Client: The target is the TnsD family Tn7-like transposition protein from Escherichia coli.

Target sequence: DRNRSHWSTSKTPSYTKSVSWQHHRGFSLASIAEKNSLSEGAVSSVISSCYGLCSWRKKCKKDSLRRRHKQKILRFIHNQSVSITRKLVKESCYASFYWLNKHECDWLNSCLPKTIRCYKNKRVDWSERDIISSSLINDVLSQGQYSMSLTSLDALLGGHGWLLKYRDKLPMTMILLRKMELIK

Starting minibinder: SEEELKELQEELEKSKKELEELKKRTEEVDLSSEEASIITNEIDKIVDKIFDQRISIIFFILSS

Predicted starting complex, target first:
């Protein structure tokens, strides 16, 4: 190559193979430079010459990460004896769920059951709930926990204001709370 | 020499075939989570090996 040869001062030094090998193994530019008695600029120049290979390797490692996330989800689903929900998977495999929801949403949706509509379209049996919640409060009292606050009892029974929100539907429970002097 | 380059290219082709076989195994329906993890680690190793092989071929050609 006449145009290249008459003023090319750059030769590929014998250390070029060693530098590329060390970069491939994940060593920093500074570490590679020190190990090979090179400037960081020389190291960077060799790495830039191999950029296409670096891009290919990076893509392959991302594909492996994708496979690992998918396998974590499949392992969790396979090991469950109960019905799988999207929420259960999200809470148990958060990092993989989040990554897959961002990068492989269609696959994630295909391996999870369809979201059950969360609206309570069927009628709530408030008489049954009243019996269950009053029974739970009685159990708490039988365990000697007389100092529980209304907020603590609400948290035990389903959370944040549930008892007061539906007080008109829970007469037995309200009778107990009045006996405990937690409501008027 | 031309023979050394041919040997490097043949080793690269063997490694590429191994990679494709490992990828096919990851698509098997009955693959356990442990088997999938092992195969994924092997894929990462062969990817690194192919990277090195391609680097060696590039430098061989540049030094010719």
């Amino acid at each position: 190559d006449r145009n290249r040869s008459h003023w090319s001062t750059s030769k590929t030094p014998s250390y070029t193979k060693s530098v590329s090998w060390q970069h491939h193994r994940g060593f920093s530019l500074a570490s590679i430079a020190e190990k090979n008695s090179l400037s960081e600029g020389a190291v960077s120049s060799v790495i830039s010459s191999c950029y296409g290979l670096c891009s290919w390797r990076k893509k392959c490692k991302k594909d492996s990460l994708r496979r690992r996330h998918k396998q974590k989800i499949l392992r969790f689903i396979h090991n469950q004896s109960v019905s799988i929900t999207r929420k259960l998977v999200k809470e148990s495999c958060y990092a993989s769920f989040y990554w897959l929801n961002k990068h492989e949403c269609d696959w994630l949706n295909s391996c999870l059951p369809k979201t059950i509509r969360c609206y309570k379209n069927k009628r709530v049996d408030w008489s049954e709930r009243d019996i269950i919640s009053s029974s739970l409060i009685n159990d708490v009292l039988s365990q000697g926990q007389y100092s529980m606050s209304l907020t603590s009892l609400d948290a035990l029974l389903g959370g944040h204001g549930w008892l007061l929100k539906y007080r008109d539907k829970l007469p037995m429970t309200m009778i107990l709370l009045r006996k405990m002097e937690l409501i008027k | 020499s031309e023979e050394e380059l041919k040997e490097l290219q043949e080793e690269l082709e063997k490694s590429k075939k191994e990679l494709e076989e490992l990828k096919k195994r990851t698509e098997e329906v009955d693959l356990s989570s442990e088997e999938a993890s092992i195969i994924t680690n092997e894929i990462d190793k062969i990817v690194d090996k192919i990277f090195d092989q391609r680097i060696s071929i590039i430098f061989f050609i540049l030094s010719s």

Consultant: Every structure and binding effect discussed here is computed, not measured.

Client: The first round changes binder Asp44 to Thr. This aspartate, in helix 2, hydrogen-bonds to target Ser64 and forms a salt bridge with Arg68. For binding, is that an upgrade or a downgrade?

Consultant: A large predicted downgrade, so the starting design remains the baseline. The variant cannot be placed reliably on the target. Threonine is uncharged and branches near the backbone, so it probably cannot replace the link to Arg68.

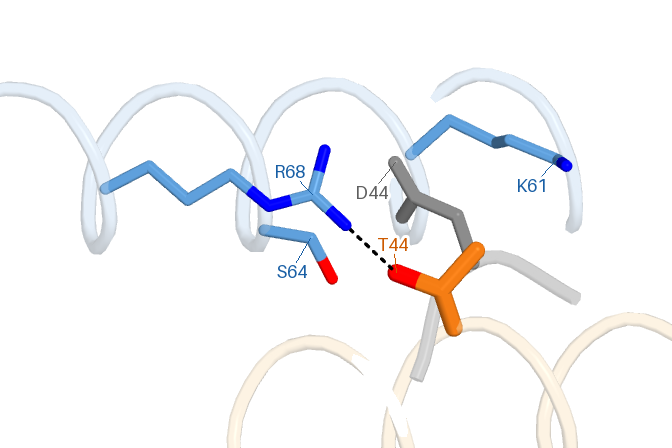
Binder Asp44 to Thr beside target Lys61, Ser64 and Arg68, with the old side chain gray, the new one orange and target residues blue. Only one of the repeated predictions is pictured each time, with dashes for its possible hydrogen bonds; some don't hold up in repeat predictions, and the text doesn't count them.

Client: Tell me whether binder Asp44 to Arg, at that same link to target Ser64 and Arg68, affects binding.

Consultant: It seems to: predicted binding weakens sharply, and no dependable arrangement emerges. Reversing the charge likely turns attraction to Arg68 into repulsion.

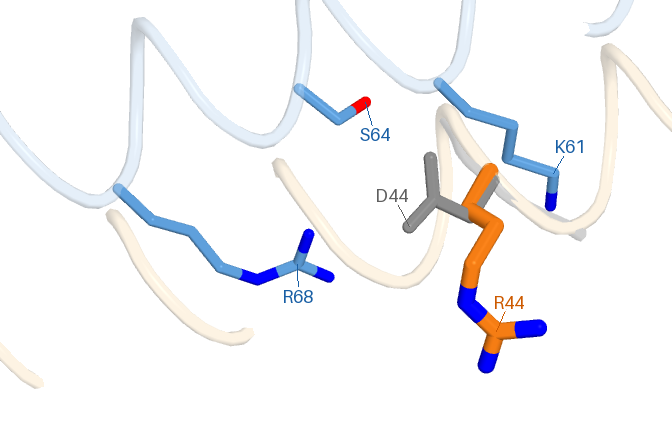
Binder Asp44 to Arg, overlaid on the baseline's pose, with target Lys61, Ser64 and Arg68.

Client: Does binder Asp44 to Tyr, again facing target Ser64 and Arg68, bring stronger binding than the baseline's?

Consultant: No, computed binding is far weaker, and the placement is again uncertain. All the replacements remove the negative charge, which suggests this spot needs a carboxylate. Asp44 stays.

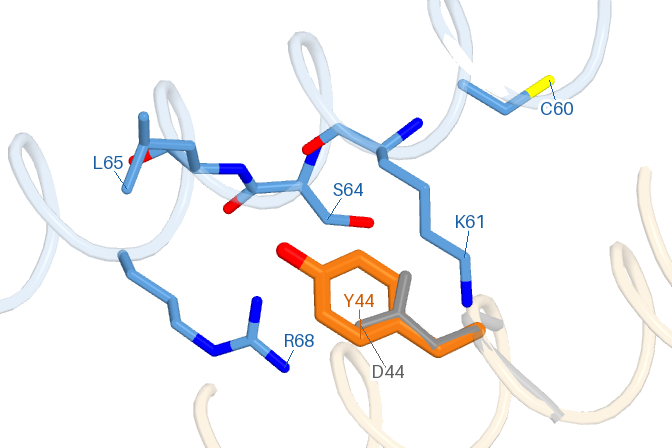
Binder Asp44 to Tyr, overlaid on the baseline's pose, with target Cys60, Lys61, Ser64, Leu65 and Arg68.

Client: One helical turn along, binder Asp48 forms salt bridges with target Arg57 and Lys61. How would binding shift with Asp48 to Gln?

Consultant: It would likely weaken, so the edit is dropped. Gln48 only grazes Arg57, the binder repositions, and its Phe51 loses touch with target Cys54. A neutral amide appears to be a poor substitute for an acid between positive charges.

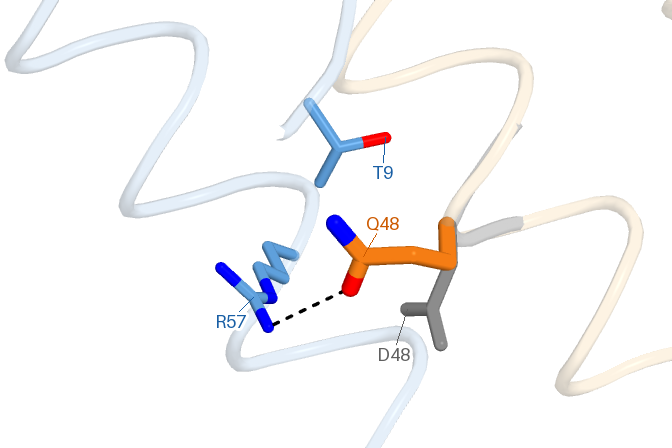
Binder Asp48 to Gln, with the old binder overlaid on the new pose, near target Thr9 and Arg57.

Client: Binder Glu18, in helix 1, has no lasting contact with the target. Would you expect Glu18 to Arg to loosen the binder's hold?

Consultant: No, it is predicted to tighten it, and this variant becomes the baseline. Arg18 makes no lasting contact either, while the binder settles differently and its Ile55 leaves target Leu53. The contacts don't explain the gain.

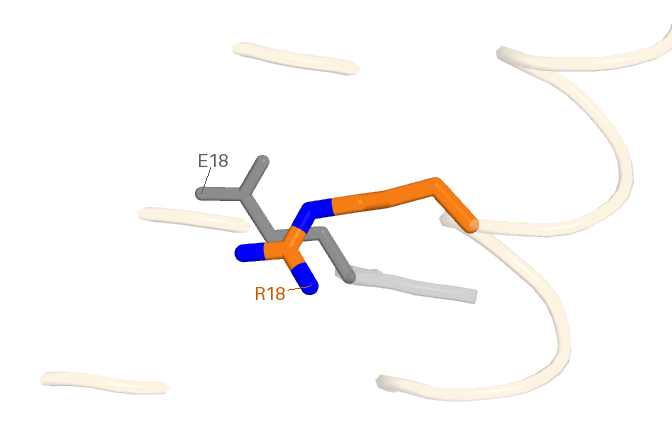
Binder Glu18 to Arg, with no target residue near enough to draw.

Client: Binder Asp52, in helix 2, also lacks a regular partner on the target. Does Asp52 to Trp lose or gain affinity against the new baseline?

Consultant: Neither, by prediction, so Asp52 stays. The tryptophan brushes target Phe27, and the binder moves so that its Ile55 meets target Leu53 again. A large ring probably adds little unless it is well buried.

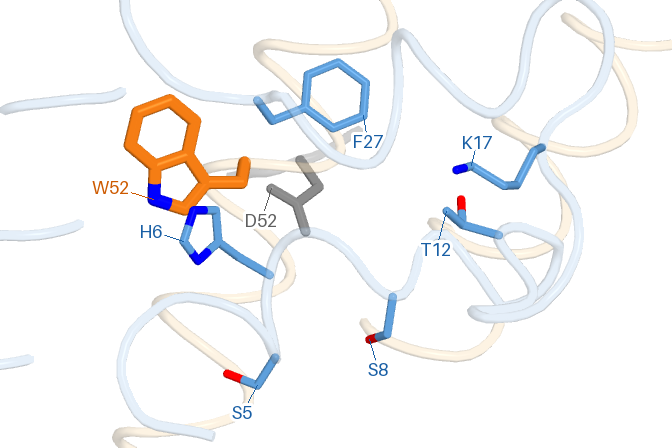
Binder Asp52 to Trp with target Ser5, His6, Ser8, Thr12, Lys17 and Phe27.

Client: Near the end of helix 2, binder Leu62 rests against target Val46. Is Leu62 to Arg an upgrade or a downgrade?

Consultant: Neither; it is a sideways move in predicted binding and is not kept. With the binder repositioned, Arg62 gives up Val46 and skims target Trp7. The leucine's hydrophobic contact seems dispensable.

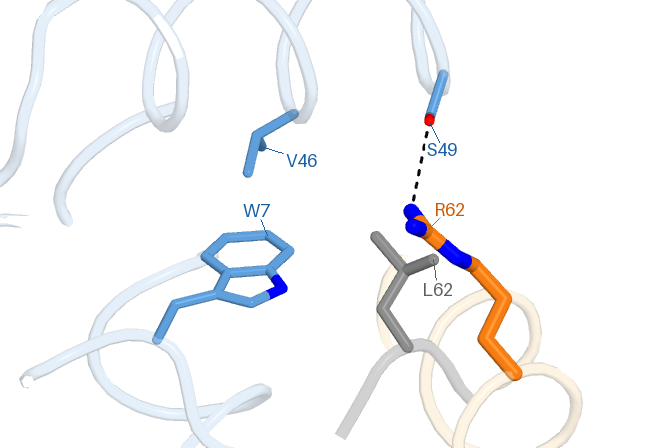
Binder Leu62 to Arg with target Trp7, Val46 and Ser49.

Client: Binder Phe51, in helix 2, lies against target Leu53, Cys54 and Arg57. Tell me whether Phe51 to Glu affects binding.

Consultant: It seems to: modelled binding falls steeply, with no trustworthy placement. An acid might look suited to Arg57, but Leu53 and Cys54 are nonpolar, and losing the ring that covers them probably outweighs any attraction.

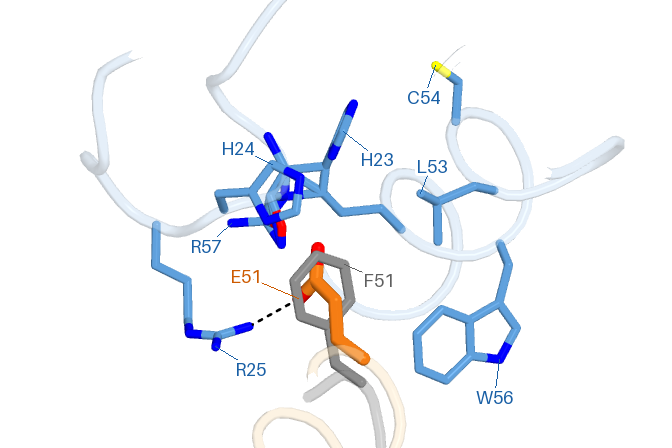
Binder Phe51 to Glu with target His23, His24, Arg25, Leu53, Cys54, Trp56 and Arg57.

Client: Back at binder Asp48, the partner of target Arg57 and Lys61, does Asp48 to Tyr bring stronger binding?

Consultant: No, predicted binding weakens greatly, and the complex is too uncertain to read contacts from. Like glutamine, tyrosine lacks the charge, and its bulk may account for the heavier loss. Asp48 stays.

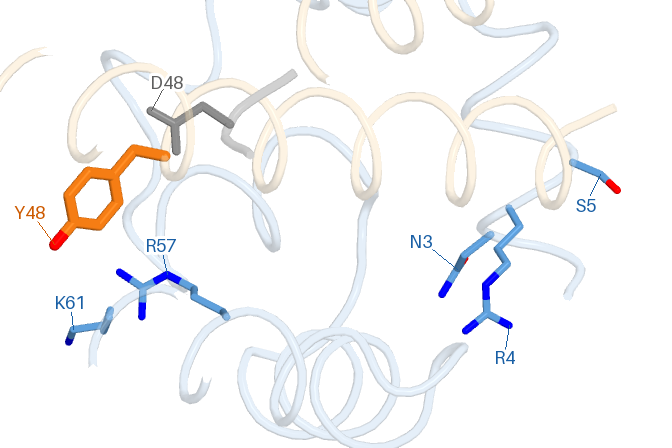
Binder Asp48 to Tyr with target Asn3, Arg4, Ser5, Arg57 and Lys61.

Client: Binder Lys45 sits in helix 2 without a persistent target contact. How would binding shift with Lys45 to Arg?

Consultant: It would probably not shift, and the baseline stands. Arg45 finds no partner either, though the binder adjusts and its Ile55 regains target Leu53. Exchanging positive side chains at an unengaged position presumably changes little.

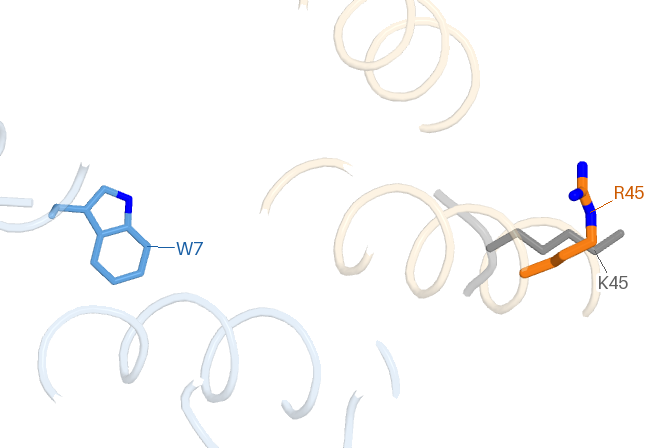
Binder Lys45 to Arg with target Trp7.

Client: Would you expect binder Phe51 to Met, replacing the ring against target Leu53, Cys54 and Arg57, to loosen the hold?

Consultant: Yes, the computed hold loosens considerably. Met51 reaches the same residues from an altered binder position, so the contacts alone don't explain it. A flat, rigid ring may fit this surface better than a flexible chain, even a hydrophobic one.

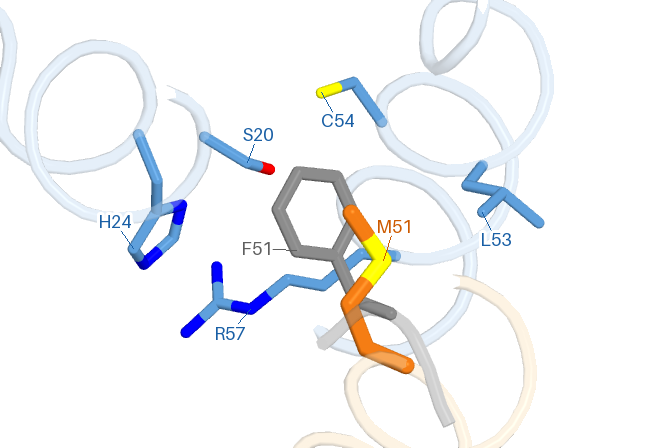
Binder Phe51 to Met with target Ser20, His24, Leu53, Cys54 and Arg57.

Client: And binder Phe51 to His, on that same patch of the target: does it lose or gain affinity?

Consultant: It loses predicted affinity, though less than with glutamate or methionine. The binder moves, and His51 keeps target Leu53 and Arg57 but misses Cys54. An aromatic ring seems to help, with the larger, less polar phenylalanine suiting best. Phe51 stays.

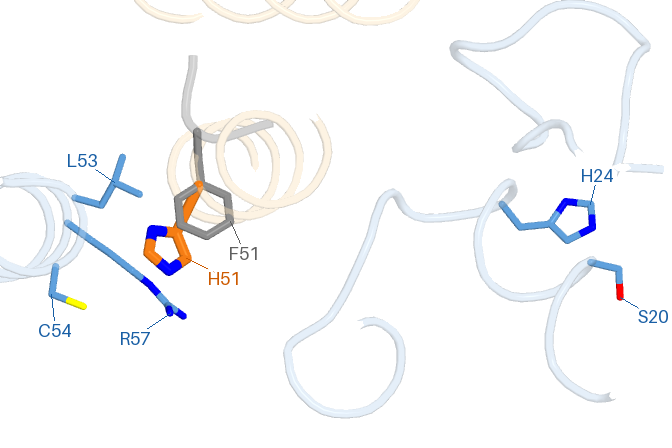
Binder Phe51 to His with target Ser20, His24, Leu53, Cys54 and Arg57.

Client: Next door, binder Ile50 nestles against target Trp56. Is Ile50 to Trp an upgrade or a downgrade?

Consultant: A large downgrade in the predictions, so it is discarded. Trp50 touches target Leu53 as well as Trp56. Binder Thr40 and the backbone of Ala36 gain hydrogen bonds to target Gln71, while binder Ser33 loses target Arg75. The bulky ring may push the helix into a poorer fit despite the added contacts.

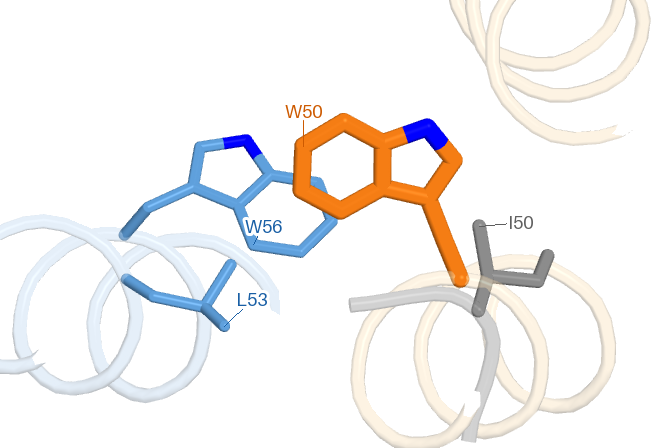
Binder Ile50 to Trp with target Leu53 and Trp56.

Client: Binder Ser32, in the loop between the helices, has no stable contact with the target. Tell me whether Ser32 to Asp affects binding.

Consultant: It seems to: predicted binding improves, making this the baseline, with Arg18 retained. Asp32 lies against target Leu74 and Arg75, with a backbone hydrogen bond to Arg75. Binder Leu31 now meets target Arg67 and Lys70 and makes a backbone hydrogen bond to Gln71. In exchange, binder Ser33 and Ala36 give up their packing against target Arg75 and Gln71, respectively.

The gain plausibly comes from the loop reseating on the target helix. The negative charge may suit these basic surroundings, although Asp32 shows no salt bridge.

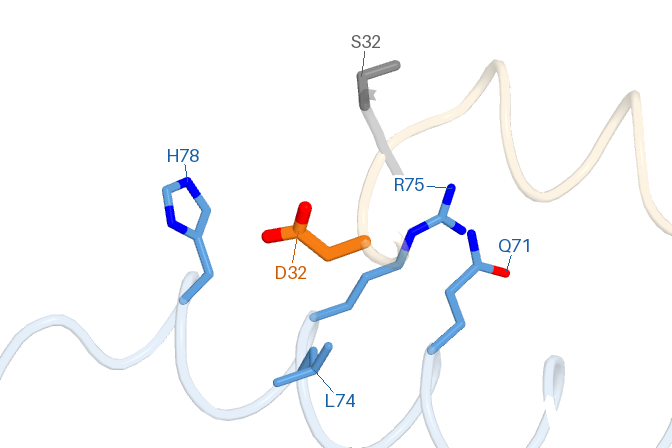
Binder Ser32 to Asp, with the old binder overlaid on the new pose, near target Gln71, Leu74, Arg75 and His78.

Client: Binder Asn41, in helix 2, hydrogen-bonds to target Arg68. Does Asn41 to Asp bring stronger binding than this baseline's?

Consultant: No; computed binding roughly matches it, so Asn41 stays. Asp41 forms a salt bridge with Arg68 as the binder resettles. That arginine already pairs with binder Asp44, so another acid may have little to add.

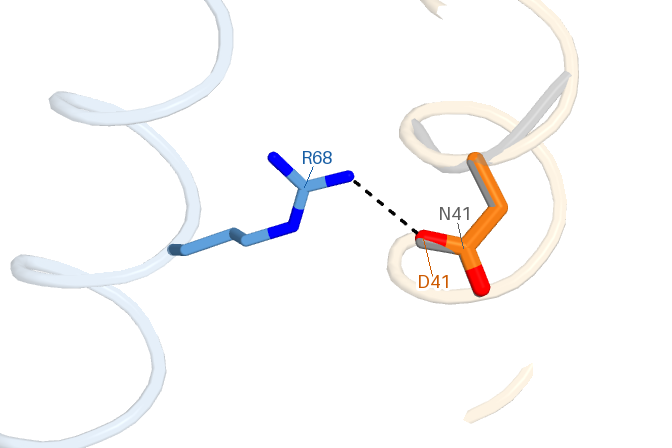
Binder Asn41 to Asp, with the old binder overlaid on the new pose, beside target Arg68.

Client: Binder Ser63, at the tip of helix 2, makes no consistent target contact. How would binding shift with Ser63 to Leu?

Consultant: It would probably stay level, and the edit is set aside. Leu63 makes glancing contact with target Leu38, while binder Ile58 loses target Val46. As with position 62, this end seems to have little influence.

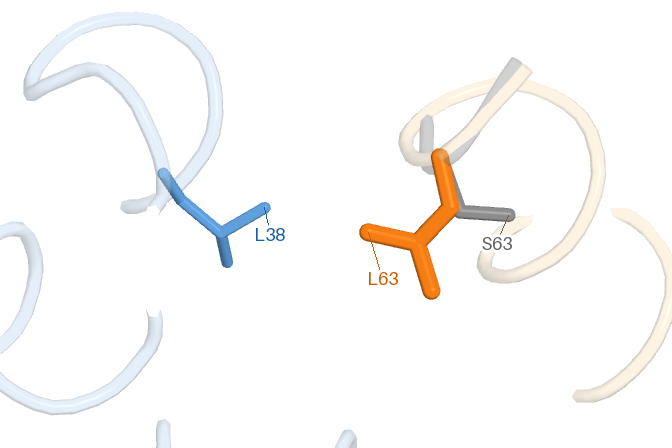
Binder Ser63 to Leu, with the old binder overlaid on the new pose, near target Leu38.

Client: Binder Thr40, in helix 2, sits against target Ser64 and Arg68 and hydrogen-bonds to Arg67. Would you expect Thr40 to Val to loosen the hold?

Consultant: No, the predicted hold is about unchanged, and the baseline stands. The binder repositions, and Val40 contacts the same residues without the hydrogen bond. Valine has nearly threonine's shape, which suggests that fit matters more here than the hydroxyl.

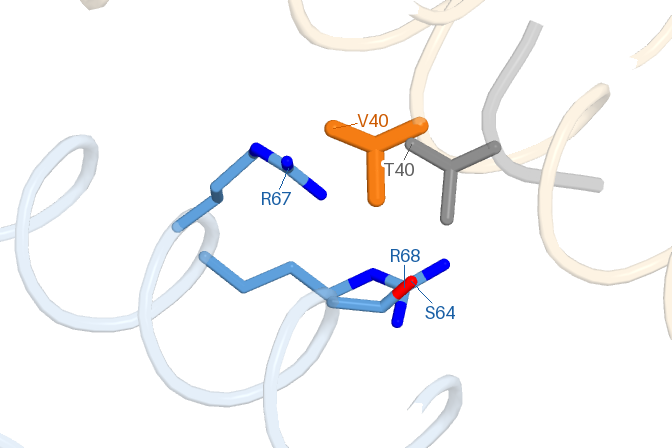
Binder Thr40 to Val with target Ser64, Arg67 and Arg68.

Client: Which design comes out best overall?

Consultant: The one carrying Glu18 to Arg and Ser32 to Asp. It is predicted to bind far better than the starting design, with a confidently modelled interface.

Its sequence is: SEEELKELQEELEKSKKRLEELKKRTEEVDLDSEEASIITNEIDKIVDKIFDQRISIIFFILSS

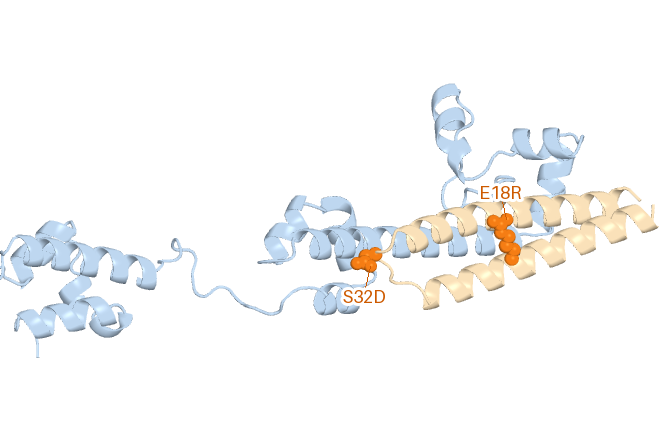
The final complex, with the target pale blue, the binder pale orange and side chains that differ from the start as orange spheres.

Client: What does this target want from a binder?

Consultant: The predictions favor a helix that matches a strongly basic helical surface and its adjoining hydrophobic patch. The acidic anchors are binder Asp44, facing target Ser64 and Arg68, and binder Asp48, facing target Arg57 and Lys61. On the patch, they favor phenylalanine at binder position 51, over target Leu53, Cys54 and Arg57, and the compact Ile50 against target Trp56.

They also favor aspartate at binder position 32, with the loop seated along the target from Arg67 to Arg75, and arginine at binder position 18, for reasons that remain unclear. Binder positions 40, 41, 45, 52, 62 and 63 tolerate the replacements tried, without a predicted gain.

The edits to avoid, by these predictions, are those that strip the negative charge from binder position 44 or 48, replace the phenyl ring at 51, or put a side chain as bulky as tryptophan at 50.